Mutational analysis of an antibody Fv designed against TFB5

The target was general transcription and DNA repair factor IIH subunit TFB5 from Dothideomycetidae.

Target sequence: MPRAVAGVLVECDPSIKAILIKIDTEHNHDFIVEDIDDEHVLVKNMKQDELKRLLKEALKDTVKEPEEGSESD

Starting Fv, with each chain numbered sequentially: VH: QVQLVQSGAEVKKPGASVKVSCKGSGYDFYQSSIHWVRQAPGQRLEWIGEIDPQLGETKYNQKFKGRVTLTVDISASTAYMELSSLRSEDTAVYYCARQKQWKIYIFDIWGQGTLVTVSS VL: DVVMTQSPLSLPVTPGEPASISCRSSQSLLNKLGLNLLNWYLQKPGQSPQLLIYGASKRASGVPDRFSGSGSGTDFTLKISRVEAEDVGVYYCMQGIQLPLTFGQGTKVEIK

The two are predicted to dock like this:
């Protein structure tokens, strides 16, 4: 798959964007094609699933959850 | 255009189960969590739970834990909510809603609602 | 659970006049990232909810600029600068800081 063919425009708050940039930096810039403005970043299409997963992990303690008990589906 | 289309109204007896479907179109279903929210007559909106199609992860309102099961069929772009051991208090309109990708708990697209009536 | 309290619960308005709806939470909605996790939804008669405001103050796509949100922490306000007939319905605030996600009681806006 061509490296520069597709990018997905991510719209997010500046604080969330800062986390995405930190993740990108920690992974040798493997995710972000272009930093566009305070609320937008262009992400490699093939990498958006992994970036979403890493963001979700980084955000897990920003929402207080109920005690353990969620079952795997 | 992005939309969520739900299955039709259901009438059930106490003790039965209901399974409501929510089909997404016009967006990549895999990328966004689906939430379920209900509204009993004259009552406020009440969050039931969420399912992330990519990770298969579910989170439930503890009020419904043990009675609700959220599932997805990714190939059909469809989420399902099954509620068991129905009671008259479960009579409500049940909505599905899409969480906007890259945002925290922002429901930007809602299904049209499914009326579930529980009566003897 | 985080309790969300709206006032007023009923708001009759004259077209062209401003309207203001208050939403208070039992705990702060400001997360560690400095985001206020407070959304406003409008449920028009016979319709499903639709997003108006997120992050306390950001308008959703397609929402007229007569709608504005403000507030931080525990005290939030939705304002409609000039109410129009299509603005009738029930307005709900929702918090996203803690599961379960919870909504206010709703504020019914209607033309008097």

All structures and effects on binding were computational predictions, and none was measured.

The first variant, heavy Lys103Ser/Ile104Ser in CDR-H3, outperformed the starting design in silico and became the current lead. The lysine had rested against target Glu11 and formed a salt bridge with Asp13, while the isoleucine had packed against target Ile16 and Leu59. The serines only grazed the target, but heavy Tyr30 gained a hydrogen bond to target Asp49, and heavy Gln31 and Gln54 exchanged earlier contacts for hydrogen bonds to target Gln48. Smaller side chains may have let the neighbouring loops settle more favourably, although neither mutation was tested alone.

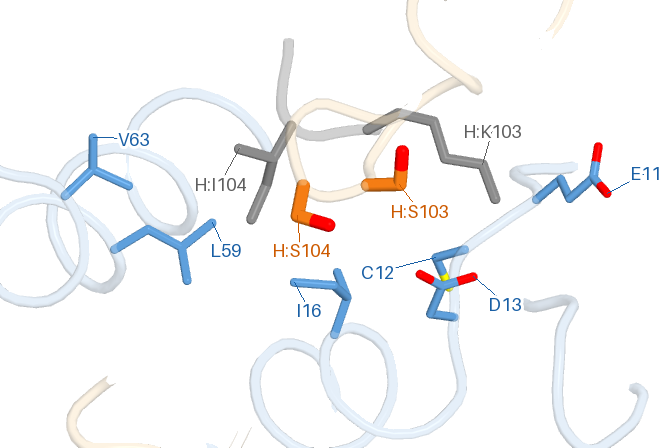
Heavy Lys103Ser/Ile104Ser, with old side chains in gray, new ones in orange, and target residues including Glu11, Asp13, Ile16 and Leu59 in blue. In every panel, a dashed line is a polar contact in that particular model; only those that persist from model to model count as bonds in the text.

Light Gly96Met in CDR-L3 outperformed the current lead and was carried forward. Like the glycine, the methionine only brushed target Val63, so its own contacts did not explain the gain. Elsewhere, heavy Gln31 traded its bond to target Gln48 for bonds to Leu9 and Lys52, and CDR-H3 gained packing on target Cys12 while losing hydrogen bonds to the Glu11 backbone.

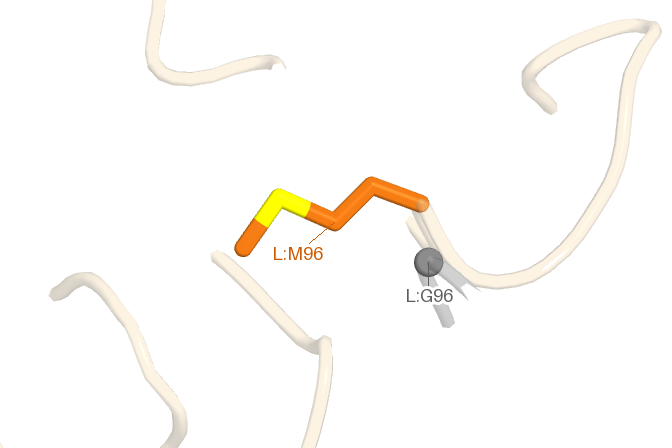
Light Gly96Met, with no target residue near enough to be drawn.

Heavy Asp52Arg in CDR-H2 underperformed by a wide margin. The aspartate had formed salt bridges with target Lys52 and Lys56, one helical turn apart, whereas the variant could not be placed reliably on the target. A long, positive side chain probably both removed that attraction and repelled the lysines.

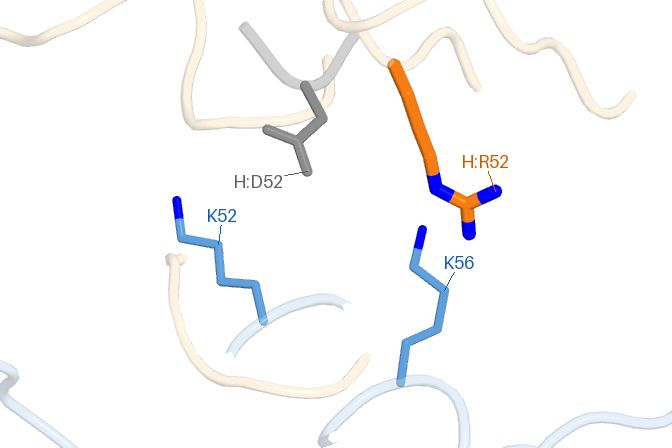
Heavy Asp52Arg beside target Lys52 and Lys56.

With light Lys32Ser in CDR-L1, the design underperformed in silico. The lysine had only skimmed target Asp61 and Thr62, and the serine made a hydrogen bond to the latter's backbone. However, the binder shifted, and heavy Gln31 lost its bonds to target Leu9 and Lys52. The rearrangement apparently cost more than the new contacts returned.

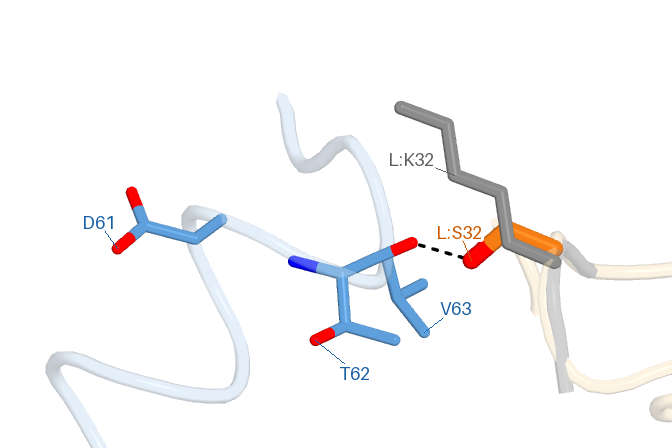
Light Lys32Ser near target Asp61, Thr62 and Val63.

Light Leu99Glu in CDR-L3 underperformed the current lead. The leucine had shared a backbone hydrogen bond with target Lys64 and lain against Glu65. The glutamate held no lasting contact, and the salt bridge from heavy Lys59 to target Glu65 also disappeared. An added negative charge beside that acidic residue may have displaced the target loop in this setting.

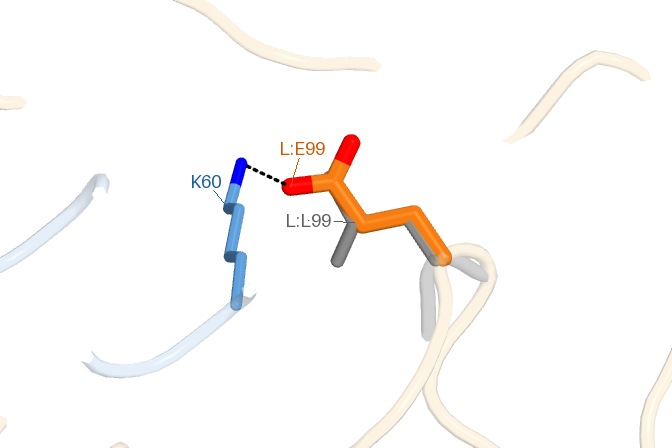
Light Leu99Glu with target Lys60, the old binder superposed on the new pose.

Heavy Tyr30Phe in CDR-H1 underperformed severely. The tyrosine had packed against target Gln48 and Asp49 and hydrogen-bonded to the latter, while phenylalanine, lacking the hydroxyl, scarcely reached either. Heavy Gln31 and Gln54 also lost bonds to target Leu9 and Gln48, respectively. This suggested that an aromatic ring needed its hydroxyl to sit well on this polar patch.

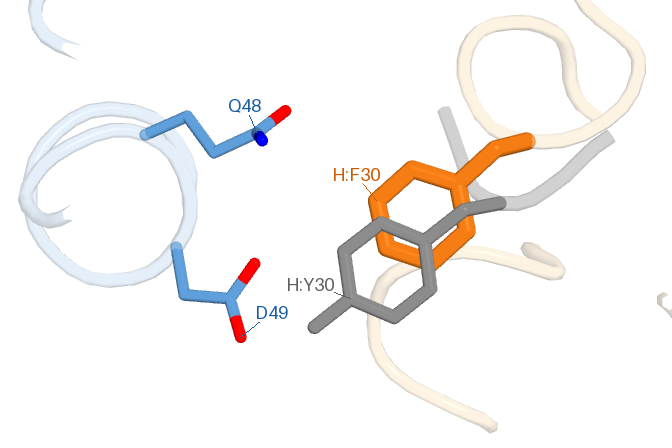
Heavy Tyr30Phe beside target Gln48 and Asp49.

The variant combining heavy Trp102Asp with light Leu35Asn/Ile97Gln greatly underperformed in silico, and no dependable binding arrangement emerged. The tryptophan had packed against target Val10, Gln48, Leu51, Lys52 and Leu55, a largely nonpolar surface ill suited to a small, charged residue. Light Leu35 had made only marginal contact, and light Ile97 had bonded to target Lys64 through its backbone. Loss of the tryptophan was therefore the likeliest cause, though it was not isolated.

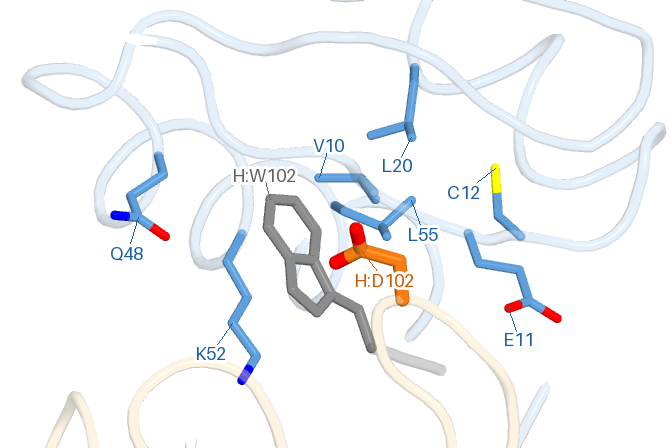
Heavy Trp102Asp superposed on the earlier pose, among target residues including Val10, Leu20, Lys52 and Leu55.

Heavy Gln54Glu/Gln101Asn underperformed by a large margin and had no well-defined placement. Heavy Gln54 had hydrogen-bonded to target Gln48, Asp49 and Lys52, and heavy Gln101 had lain along target Glu11 and Cys12 while bonding to the Asp13 backbone. Glutamate lacks the amide's donor group and could have repelled target Asp49, while asparagine may have been too short. The two effects could not be separated.

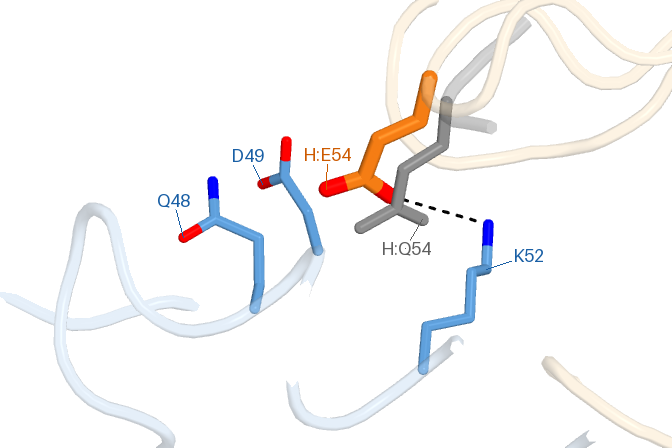
Heavy Gln54Glu with target Gln48, Asp49 and Lys52.

Heavy Leu55Asn/Gln101Met, together with light Lys58Arg, substantially underperformed the current lead. The leucine had covered target Asp49, Lys52, Arg53 and Lys56, whereas the asparagine made no persistent contact, and the methionine only grazed target Glu11. The arginine packed against target Asp13 and Pro14, with its salt bridge directed to Glu39 instead of Asp13. The heavy-chain losses, which extended to the Tyr30 contacts, plausibly outweighed any gains.

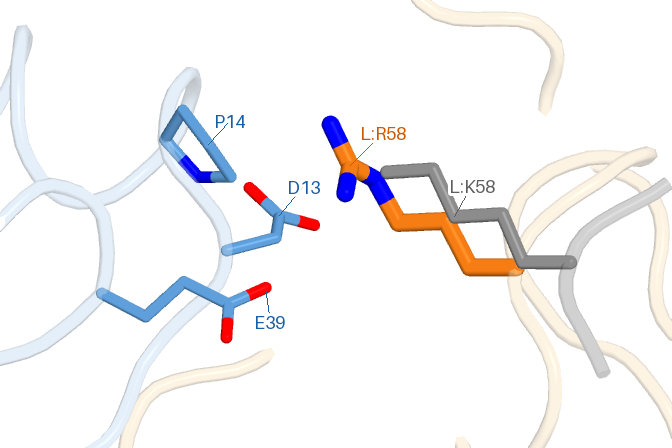
Light Lys58Arg near target Asp13, Pro14 and Glu39.

A variant carrying heavy Leu55Tyr and light Leu33Gln/Leu99Asp roughly matched the current lead in silico and was not adopted. Of the leucine's partners, the tyrosine kept only target Arg53. The glutamine preserved packing on target Ile19, and the aspartate left target Lys64 and Glu65 for a salt bridge with Lys60. As the binder moved, heavy Tyr30 lost its contacts, but heavy Glu50 paired with target Lys56 and heavy Trp102 reached target Leu20, so gains and losses seemed to cancel.

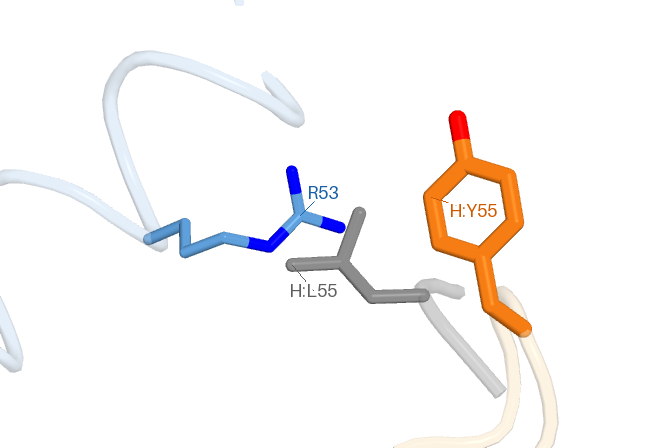
Heavy Leu55Tyr with target Arg53, the old binder superposed on the new pose.

Heavy Asp52Trp/Gln101Arg with light Leu99Tyr underperformed drastically, leaving the binder's position uncertain. The replaced residues had respectively engaged target Lys52 and Lys56, Glu11 to Asp13, and Lys64 and Glu65. Added bulk at three separate patches, along with the loss of an acidic group, was probably too much to accommodate.

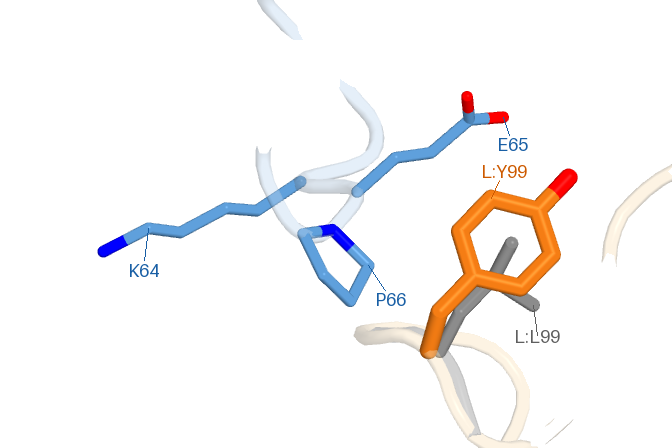
Light Leu99Tyr superposed on the earlier pose, beside target Lys64, Glu65 and Pro66.

Heavy Ser32His/Ser103Gly with light Asn36Gln outperformed the current lead in silico and replaced it. Neither heavy position 32 nor light position 36 held a stable contact before or after, and the glycine, like the serine, merely brushed target Ile16, Leu55 and Leu59. However, heavy Trp102 regained a backbone hydrogen bond with target Glu11, light Leu35 packed against target Ser15, and light Lys58 added a salt bridge with target Glu39. The benefit appeared indirect, perhaps through loop conformation, and could not be assigned to one mutation.

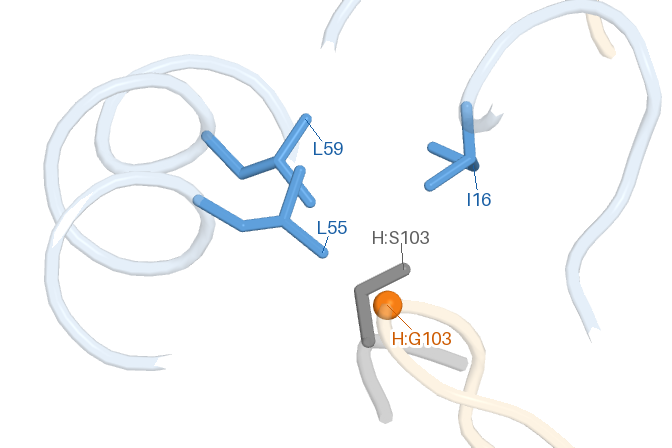
Heavy Ser103Gly near target Ile16, Leu55 and Leu59.

On its own, heavy Asp52Trp underperformed the current lead by a wide margin. The tryptophan packed against target Lys52 and Lys56 but could not form their salt bridges, and heavy Gln54 lost hydrogen bonds to target Gln48 and Lys52. Together with the arginine result, this implied that the site favoured a small acidic side chain.

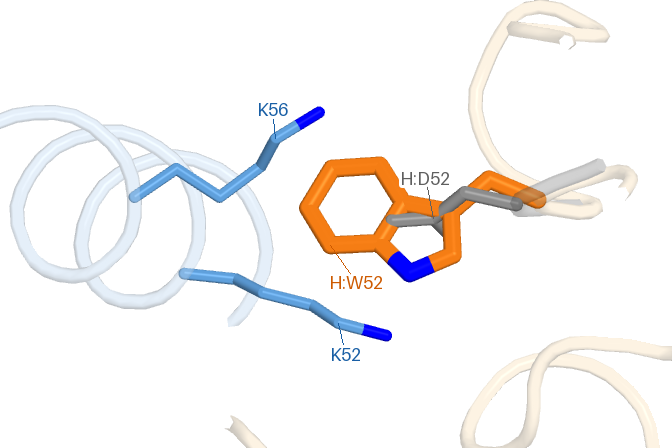
Heavy Asp52Trp beside target Lys52 and Lys56.

Pairing heavy Tyr30Pro with light Leu99Glu left the design about level with the current lead, which was retained. Neither new residue kept a regular contact, so their predecessors' interactions with target Gln48, Asp49, Lys64 and Glu65 were lost, while heavy Gln31 and Gln54 regrouped around target Gln48. The contacts did not fully explain this tolerance, given the earlier setbacks at both positions, but neither original residue appeared indispensable.

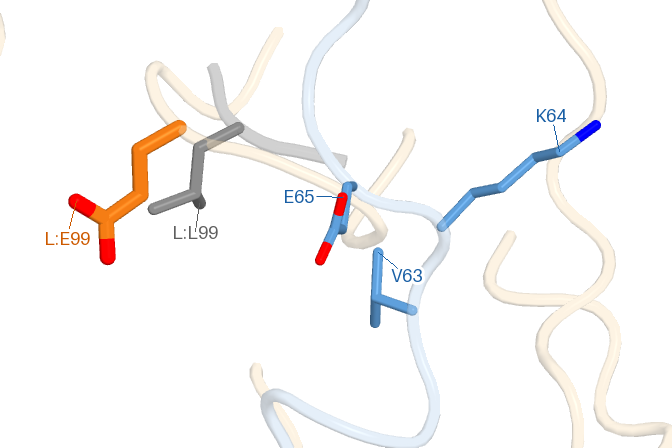
Light Leu99Glu near target Val63, Lys64 and Glu65.

Heavy Gln54Tyr with light Leu33Tyr/Leu99Ile underperformed in silico. Light Tyr33 kept target Ile19, added packing on Ala58 and Leu59, and bonded to the Ala58 backbone. Against this, heavy Tyr54 replaced the glutamine's hydrogen bonds with packing on target Gln48 and Asp49, while light Ile99 and heavy Tyr30 lost their hold on the target. The extra packing apparently failed to compensate.

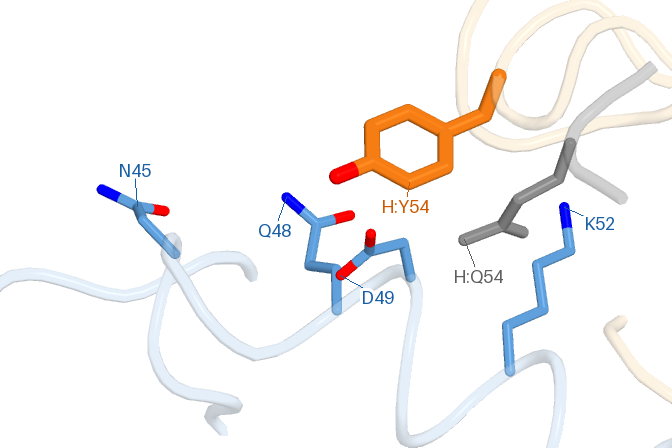
Heavy Gln54Tyr with target Asn45, Gln48, Asp49 and Lys52.

The best design overall carried heavy Ser32His/Lys103Gly/Ile104Ser and light Asn36Gln/Gly96Met. It far outperformed the starting Fv in silico, and its interface was predicted with confidence.

Final sequence: VH: QVQLVQSGAEVKKPGASVKVSCKGSGYDFYQHSIHWVRQAPGQRLEWIGEIDPQLGETKYNQKFKGRVTLTVDISASTAYMELSSLRSEDTAVYYCARQKQWGSYIFDIWGQGTLVTVSS VL: DVVMTQSPLSLPVTPGEPASISCRSSQSLLNKLGLQLLNWYLQKPGQSPQLLIYGASKRASGVPDRFSGSGSGTDFTLKISRVEAEDVGVYYCMQMIQLPLTFGQGTKVEIK

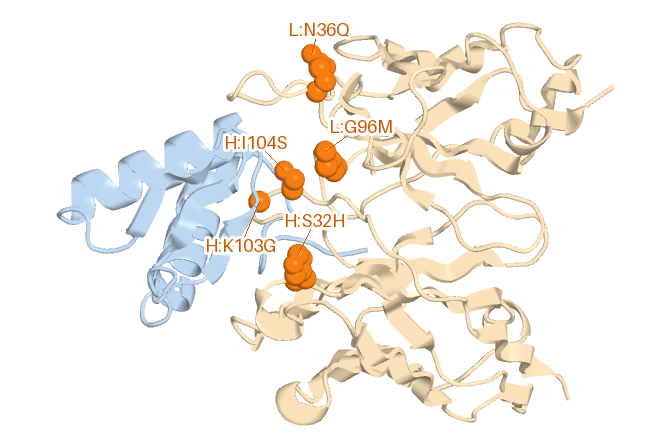
The final complex, with the target in pale blue, the binder in pale orange, and side chains differing from the start as orange spheres.

Taken together, the predictions favoured a large aromatic residue at heavy 102 against target Val10, Leu20, Leu51 and Leu55, surrounded by complementary charges. The clearest preference was for heavy Asp52 facing target Lys52 and Lys56, while heavy Lys59, heavy Lys100 and light Lys58 met acidic target residues. Glutamines at heavy 54 and 101 and a hydrophobic residue at heavy 55 also seemed preferred, although, like the tryptophan, they were changed only in combinations. Heavy Tyr30 and light Leu99 were useful but replaceable in some settings. Improvements came with small residues at heavy 103 and 104 and with mutations making little direct contact. The predictions argued against positive charge or bulk at heavy 52, phenylalanine at heavy 30 and, less certainly, a small acidic residue at heavy 102.